The binder covers a surface of the target, a hydrogenase maturation protease from an unclassified Chloroflexota bacterium, where loops meet helices and a strand. Acidic side chains lie among hydrophobic ones here, and the binder, a 69-residue miniprotein, lays its second and third helices across them.

Target sequence: MGKFVVGIGNVLLRDEGIGCHVVHALEESALADVEIIDGGTCPDVLQLLGDADKLVIVDAVEGGGMPGQIYRFRPEDITLERKLVLSLHDTSLTDSLRLMQLWHNVGETVIIGVEPRELSWGLELSPELQERMPQIIHAILEELNNTNPKGEMKC

Starting binder: SELLREIRDFYSEMLELVGGHPFLRRQVERDYRSLIDFFREVGANSEADQRIARRAMRYMRRRFERRLQ

Backbone model:
């Protein structure tokens, strides 16, 4: 069962590093049957995963919401929703997702985005994002435990 | 400055640590570029700025060590 959680972001730019901080916290939880990867600013890691049943990507997302707001969406939503700005301004994440889909059989990909507040230099999450860590982790665990290959929850 | 030397030493140490692994080498290069961008923008003028860079390097080193275990 190939399940992956990949954190994307720049740990030097406070809330832009949320993906890195979240996967670091998940590594300490020692989840079974899930590979947890701190991708940092290098989304090319997505091209090396191989086939997967589930891929969860964690990234800072400027969606116009309140700081700490959690978004759940699919890769195709990025290309259709130009208002969503990923932490890396990142044609490289979009390119990596596209190449992954061309070369690998991935059953479901979900992006969990977190609205940032502080993007200045520093390693500390803003209080808003720090307070949201349990809810972000819960959202990831919900997606990992979703046994519906197409993400349909209401059967 | 001493911080810039630390950043360059970190880069050399991480390249040696990851060896010929092509993905990890690319990740080391991107981490180094992020540290250099930080240094160029802030100039390492304060102890707080220096602490930020040093904490980032410790975080990045731990990440590579975990991936190699």
């Amino acid at each position: 069962m190939g399940k992956f959680v990949v954190g994307i972001g720049n740990v030097l730019l406070r809330d832009e590093g949320i993906g890195c901080h979240v996967v670091h916290a998940l590594e300490e939880s020692a989840l079974a049957d899930v590979e947890i990867i701190d991708g940092g600013t290098c989304p090319d890691v997505l091209q090396l995963l191989g086939d997967a049943d589930k891929l969860v990507i964690v990234d800072a997302v400027e969606g116009g919401g309140m700081p700490g707001q959690i978004y759940r969406f699919r890769p195709e939503d990025i290309t259709l929703e130009r208002k969503l700005v990923l932490s890396l301004h990142d044609t490289s994440l979009t390119d990596s997702l596209r190449l992954m889909q061309l070369w690998h059989n991935v059953g479901e990909t979900v992006i969990i985005g977190v609205e940032p507040r502080e993007l200045s230099w520093g390693l500390e999450l803003s209080p808003e994002l720090q307070e949201r860590m349990p809810q972000i982790i819960h959202a990831i665990l919900e997606e990992l435990n979703n046994t519906n290959p197409k993400g349909e929850m209401k059967c | 400055s001493e911080l810039l030397r630390e950043i360059r030493d970190f880069y050399s140490e991480m390249l040696e640590l990851v060896g010929g692994h092509p993905f990890l080498r690319r990740q080391v290069e991107r981490d180094y570029r992020s540290l250099i961008d930080f240094f160029r923008e802030v100039g390492a003028n304060s102890e707080a700025d220096q602490r930020i860079a040093r904490r980032a390097m410790r975080y990045m080193r731990r990440r590579f060590e975990r991936r190699l275990q």

All structures and effects on binding are computed from a model of the interface, not measured. Substitutions are always in the binder, and each variant is built on and compared with the reference, the best design so far.

## Variant 1

Binder Phe23 rests on target Cys42, Val45 and Leu48, while binder Asp37 grazes target Trp121. What does p.Phe23Leu + p.Asp37Pro do?

Prediction: Computed binding goes down sharply, and the model cannot place the binder reliably. Proline lacks a backbone amide hydrogen and may disrupt the second helix, though leucine's share is unknown.

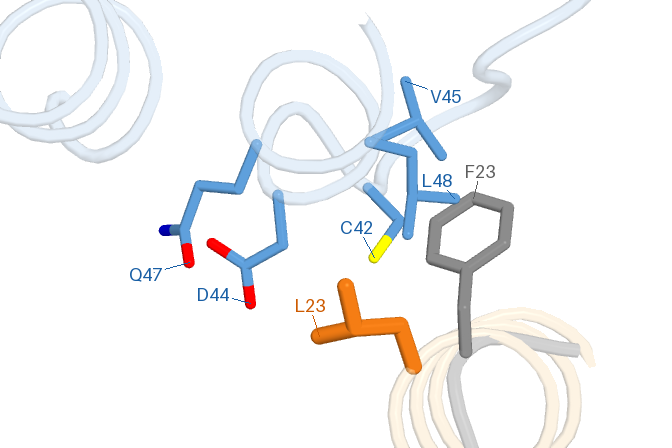
The p.Phe23Leu site near target Cys42, Val45 and Leu48, with the old side chain gray, the new one orange and target residues blue. Throughout, dashed lines are the polar contacts of just the one model drawn; a bond that most other predictions lack is treated as absent in the text.

## Variant 2

Binder Glu41 packs against and hydrogen-bonds to target Trp121, and binder Ile52 touches target Gly122. How does p.Glu41Val + p.Ile52Lys compare?

Prediction: It underperforms badly in silico, with no dependable pose. Valine cannot keep the hydrogen bond, and lysine may bring charge into a nonpolar contact.

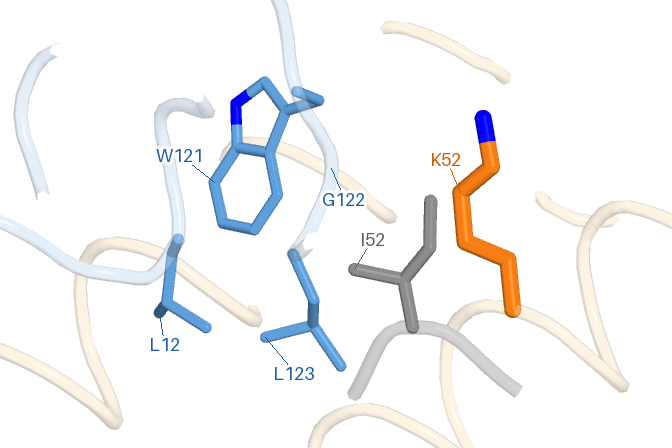
Substitution p.Ile52Lys beside target Trp121, Gly122 and Leu123.

## Variant 3

Binder Tyr59 lies against target Val11 and Cys20, hydrogen-bonding to the Cys20 backbone and to Asp38. What follows from p.Tyr59Ile?

Prediction: The variant comes out ahead and becomes the reference. Ile59 only brushes target Val11 and Asp38, so its own contacts do not explain the gain. The smaller side chain may let the binder resettle: among other shifts, its Ser34 gains a hydrogen bond to target Asn10.

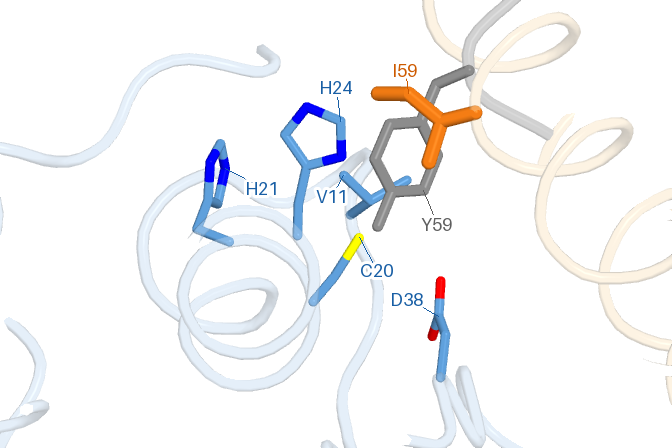
Substitution p.Tyr59Ile among target Val11, Cys20 and Asp38.

## Variant 4

Binder Arg26 touches target Cys42 and forms a salt bridge with Asp44; binder Phe38 contacts target Leu12 and Trp121. What is the effect of p.Arg26Leu + p.Phe38Leu?

Prediction: The modelled interaction gets much weaker. Leu26 keeps both neighbors but cannot pair with a charge, and Leu38 retains only target Trp121. Either loss may matter, and a new salt bridge from binder Arg30 to target Asp44 evidently does not compensate.

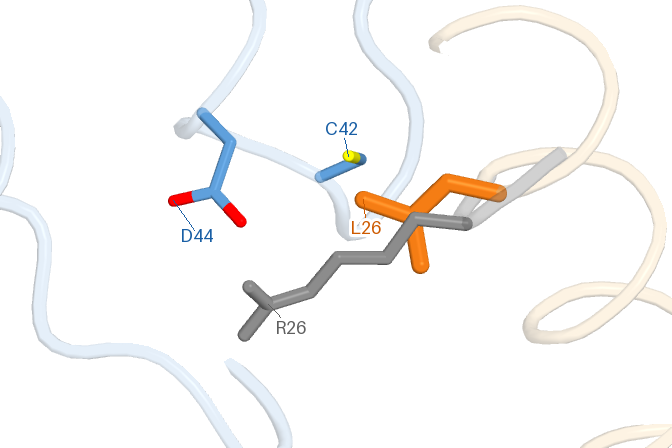
Substitution p.Arg26Leu facing target Cys42 and Asp44.

## Variant 5

Next to Arg26 and its salt bridge, binder Gln27 touches target Cys42 and hydrogen-bonds to the Gly39 backbone. How does p.Arg26Tyr + p.Gln27Thr fare?

Prediction: It is predicted to bind more weakly. Both new residues touch only target Cys42, so the lost salt bridge and hydrogen bond are plausible causes.

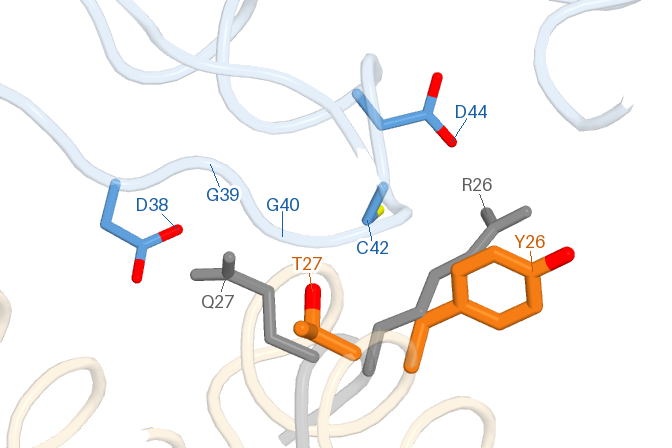
Substitutions p.Arg26Tyr + p.Gln27Thr near target Gly39, Cys42 and Asp44.

## Variant 6

Binder Asp37 and Glu41 both lean on target Trp121, the glutamate also hydrogen-bonding to it. What happens with p.Asp37Thr + p.Glu41Tyr?

Prediction: The pair comes out behind. Both still pack against the tryptophan, but the hydrogen bond is gone, suggesting that the ring wants an acceptor nearby as well as cover.

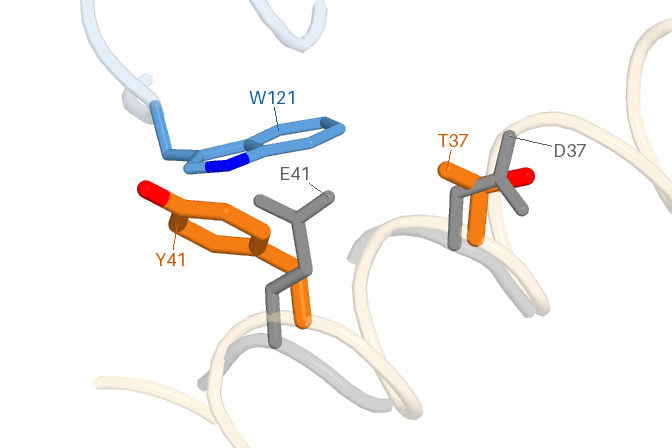
Substitutions p.Asp37Thr + p.Glu41Tyr around target Trp121.

## Variant 7

Binder Glu41 holds target Trp121, and binder Arg67 rests on target Ile37. Where does p.Glu41Pro + p.Arg67Tyr land?

Prediction: Far behind, without a trustworthy pose. Proline is the likelier cause, since it removes the hydrogen-bonding side chain and can distort the helix.

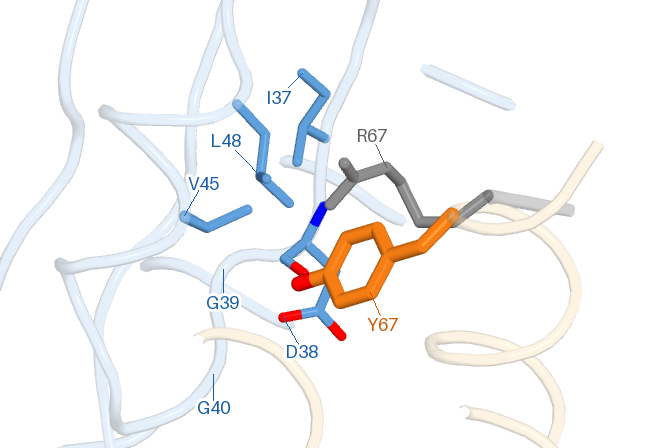
The p.Arg67Tyr site near target Ile37, Asp38 and Val45.

## Variant 8

Binder Phe23 now contacts target Asp44 and Leu48, with binder Arg67 still on target Ile37. What about p.Phe23Tyr + p.Arg67Tyr?

Prediction: Computed binding is essentially unchanged, and the reference stays. Tyr23 trades target Leu48 for Gln47, while Tyr67 meets target Val45 and Asp38, hydrogen-bonding to the latter's backbone. Tyr67 seems tolerable, which further implicates proline in variant 7.

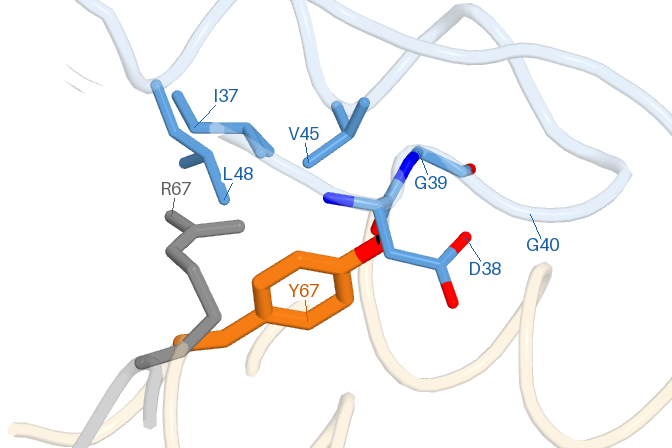
Substitution p.Arg67Tyr beside target Ile37, Asp38 and Val45.

## Variant 9

Binder Phe23 sits on target Asp44 and Leu48, and binder Gln27 on target Cys42 and the Gly39 backbone. What does p.Phe23Met + p.Gln27Met bring?

Prediction: The modelled interaction gets stronger, and both substitutions enter the reference. Met23 adds target Gln47, while Met27 gives up the hydrogen bond and packs against target Gly39, Cys42 and Val45. Flexible nonpolar chains may fit this patch well enough to repay that loss.

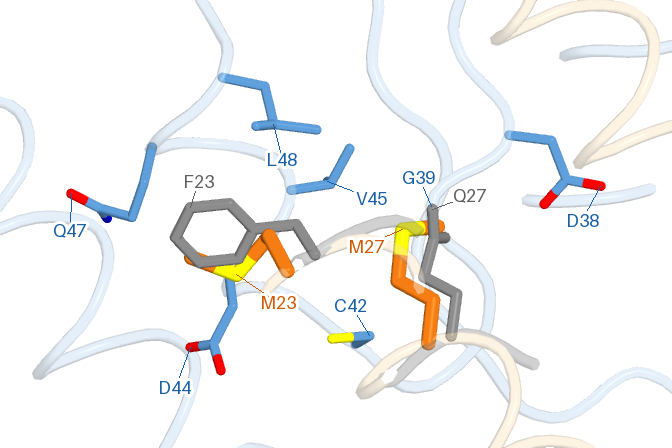
Substitutions p.Phe23Met + p.Gln27Met near target Cys42, Val45, Gln47 and Leu48.

## Variant 10

Binder Leu35 meets target Leu12, and binder Arg55 lies along target Leu123. How does p.Leu35Trp + p.Arg55Met perform?

Prediction: It underperforms heavily in silico and finds no reliable placement. Tryptophan may be too bulky beside target Leu12, although losing the arginine could contribute.

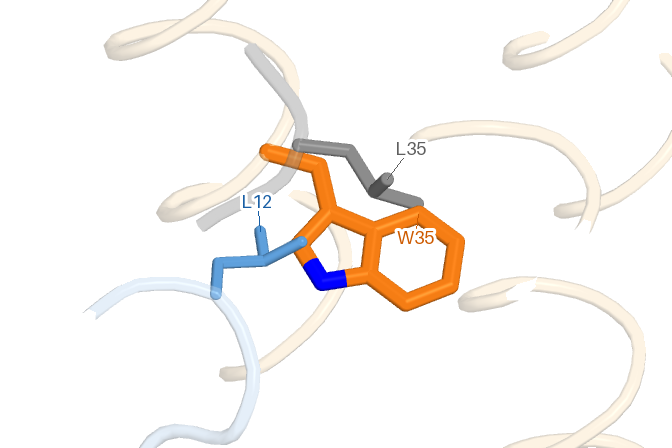
Substitution p.Leu35Trp next to target Leu12.

## Variant 11

Binder Arg26 pairs with target Asp44, and binder Leu35 packs against target Leu12. What comes of p.Arg26Tyr + p.Leu35Tyr?

Prediction: Computed binding goes down steeply, leaving the pose uncertain. Tyr26 was already part of a milder loss, so another large ring at position 35 may add crowding to the missing salt bridge.

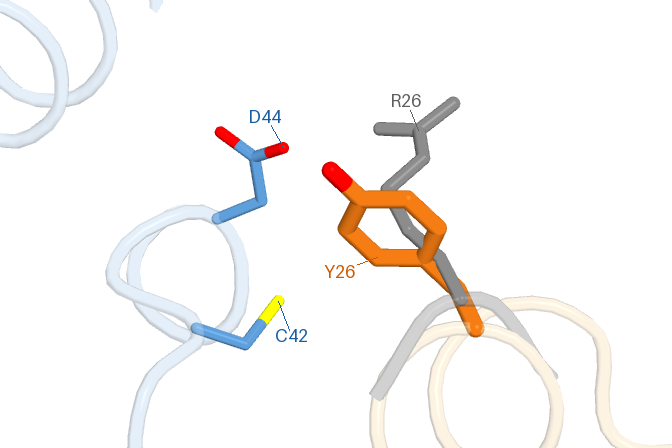
The p.Arg26Tyr site by target Cys42 and Asp44.

## Variant 12

Binder Val42 touches target Trp121. What does p.Val42Gln do?

Prediction: The modelled interaction holds about steady, so the reference keeps valine. Gln42 makes the same contact, suggesting that this position has room for a longer, polar side chain.

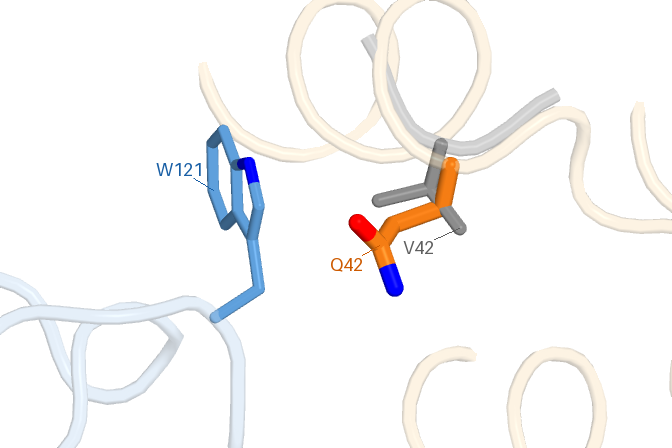
Substitution p.Val42Gln against target Trp121.

## Variant 13

Binder Arg55 contacts target Leu123; binder Arg62 packs against and hydrogen-bonds to target His24 and pairs with Glu27. How does p.Arg55Leu + p.Arg62Leu compare?

Prediction: It is predicted to bind far more weakly. Leu55 keeps its contact, but Leu62 has no lasting partner, pointing to the lost polar interactions at position 62 as a likely cause.

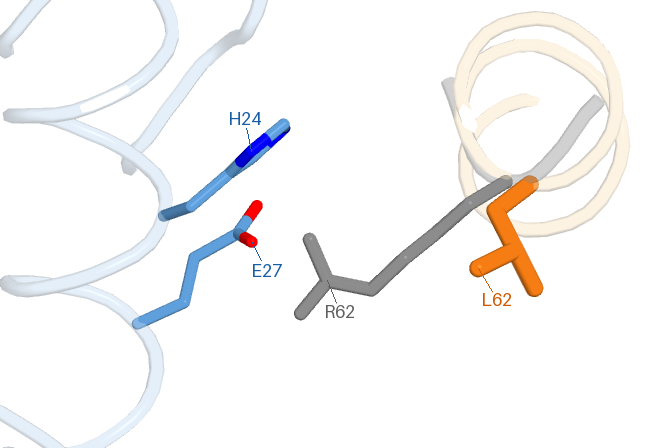
Substitution p.Arg62Leu opposite target His24 and Glu27.

## Variant 14

Binder Met23 spans target Asp44, Gln47 and Leu48, while binder Ser34 skims target Asn10, Leu12, Thr41 and Trp121. What is the result of p.Met23Asn + p.Ser34Tyr?

Prediction: This variant underperforms in silico. Tyr34 packs against target Asn10 and Thr41, but Asn23 keeps only Leu48. A short polar residue probably covers this patch poorly, though tyrosine may share the cost.

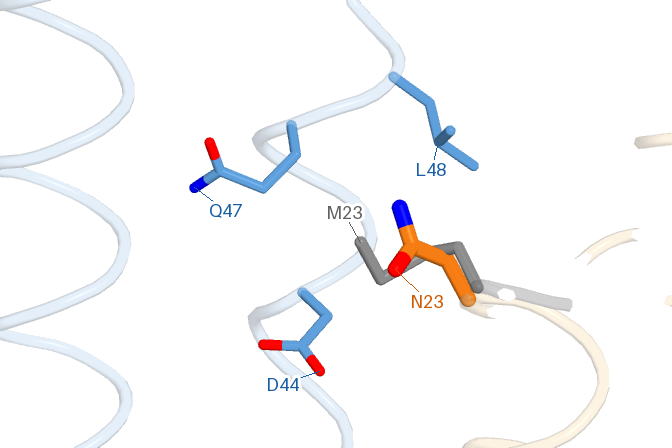
Substitution p.Met23Asn near target Asp44, Gln47 and Leu48.

## Variant 15

Binder Ile59 now touches target Val11 and His24, and binder Arg63 forms a salt bridge with target Asp38. What follows from p.Ile59Glu + p.Arg63Met?

Prediction: The modelled interaction gets far weaker, with no dependable pose. Together the changes remove the partner of target Asp38 and put a negative charge near it, which may cause repulsion.

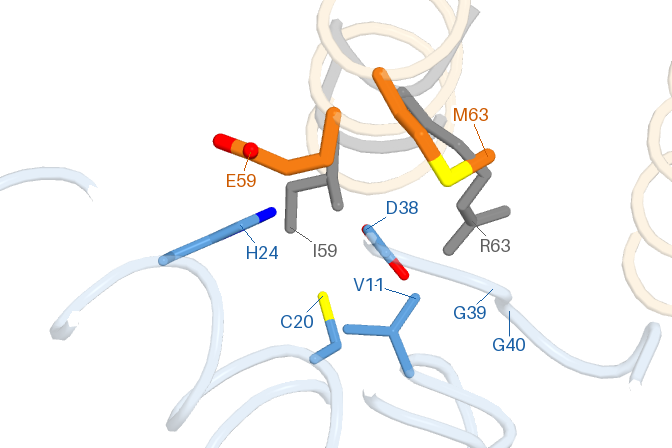
Substitutions p.Ile59Glu + p.Arg63Met, laid onto the earlier design's pose, near target Val11, His24 and Asp38.

## Variant 16

Binder Arg51 has no persistent target contact, and binder Met60 just reaches target Val11 and Leu12. How does p.Arg51Asp + p.Met60Phe fare?

Prediction: Computed binding goes up, and the pair is carried forward. Phe60 packs against both target residues, plausibly filling hydrophobic space. Asp51 makes no steady contact, but an indirect contribution is possible, and binder Arg55 regains an earlier salt bridge with target Glu124.

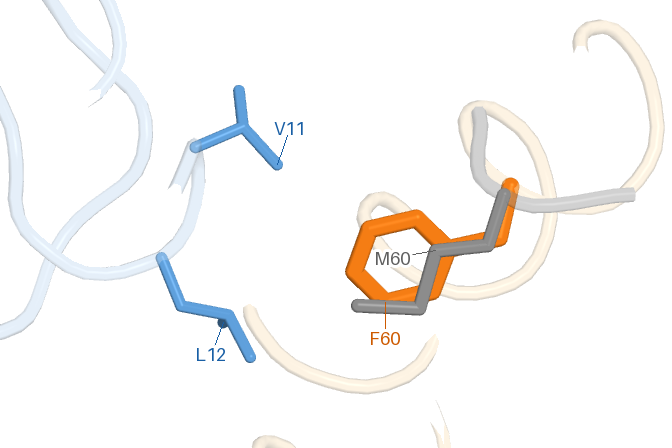
Substitution p.Met60Phe beside target Val11 and Leu12.

## Variant 17

Binder Phe38 rests on target Trp121, and binder Phe60 on target Val11 and Leu12. What happens with p.Phe38Leu + p.Phe60Tyr?

Prediction: The variant comes out well behind. Leu38 still touches the tryptophan, but Tyr60 loses target Leu12, perhaps because its hydroxyl suits this nonpolar spot poorly. Leu38 also appeared in variant 4, so it remains suspect too.

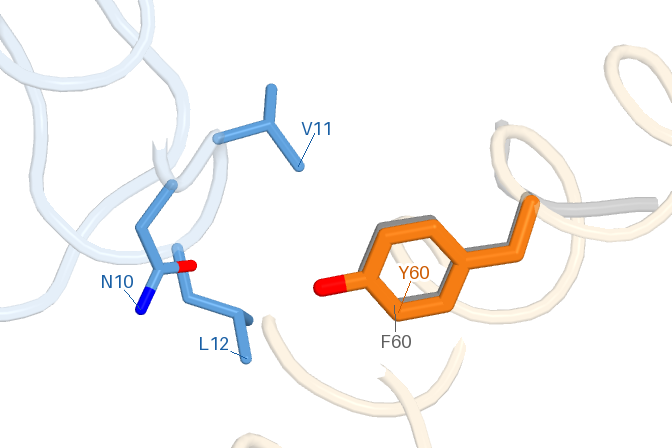
Substitution p.Phe60Tyr near target Asn10, Val11 and Leu12.

## Variant 18

Binder Ser34 lightly touches target Asn10, Leu12 and Trp121, and binder Leu35 sits on target Leu12. What is the effect of p.Ser34Asn + p.Leu35Phe?

Prediction: It is predicted to bind much more weakly. Asn34 only grazes target Asn10 and Thr41. Phe35 keeps target Leu12, but binder Ala56 loses it, and binder Glu41 loses its hydrogen bond to target Trp121. The added bulk may push neighboring contacts out of place.

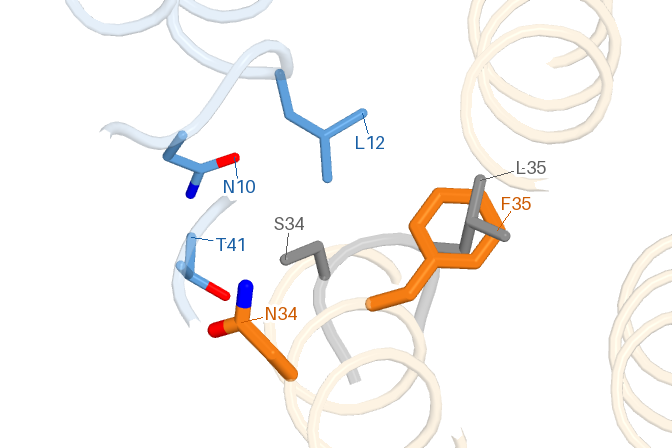
Substitutions p.Ser34Asn + p.Leu35Phe near target Asn10, Leu12 and Thr41.

## Variant 19

Binder Met23 now contacts target Asp44 and Leu48, while binder Arg67 touches target Ile37 and pairs with Glu35. How does p.Met23Ile + p.Arg67Leu compare?

Prediction: It outperforms the reference in silico and replaces it. Ile23 adds target Gln47, and binder Met27 recovers target Val45. Leu67 only brushes target Ile37 and Asp38, so improved packing around position 23 is the likelier, though unproven, explanation.

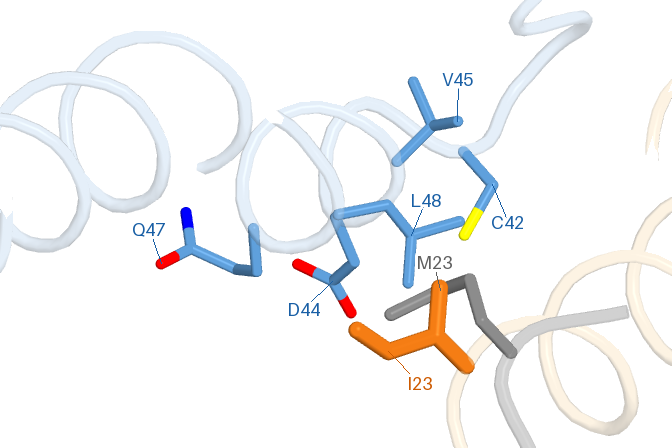
Substitution p.Met23Ile among target Asp44, Gln47 and Leu48.

## What the predictions favor

Variant 19 is the best overall, far ahead of the starting binder in the prediction and with a confidently modelled interface. It carries p.Phe23Ile + p.Gln27Met + p.Arg51Asp + p.Tyr59Ile + p.Met60Phe + p.Arg67Leu, of which only p.Tyr59Ile was tried alone.

Final binder: SELLREIRDFYSEMLELVGGHPILRRMVERDYRSLIDFFREVGANSEADQDIARRAMRIFRRRFERLLQ

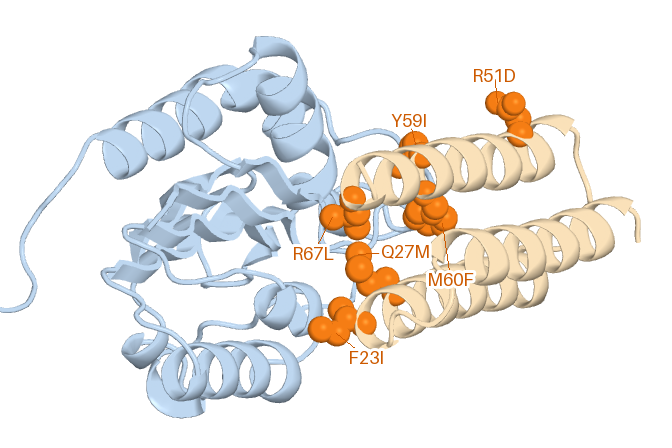
The final complex, with the target pale blue, the binder pale orange and side chains that differ from the start as orange spheres.

The predictions favor nonpolar side chains of well-matched size. Binder Ile23 and Met27 cover the target from Gly39 to Leu48, while binder Leu35, Ala56 and Phe60 gather around target Leu12. Position 59 does better with isoleucine than tyrosine. Target Trp121 is best served by binder Phe38 and the hydrogen bond from Glu41, with more freedom at binder position 42, and binder Ile52 covers target Gly122 and Leu123.

The target's acids appear to want arginines: binder Arg26 for Asp44, Arg55 for Glu124, Arg62 and Arg66 for Glu27, and Arg63 for Asp38. Although most substitutions came in pairs, the predictions argue against removing these charge partners, and against helix prolines, aromatic rings at binder position 35, larger residues at 34, and new charges at 52 or 59.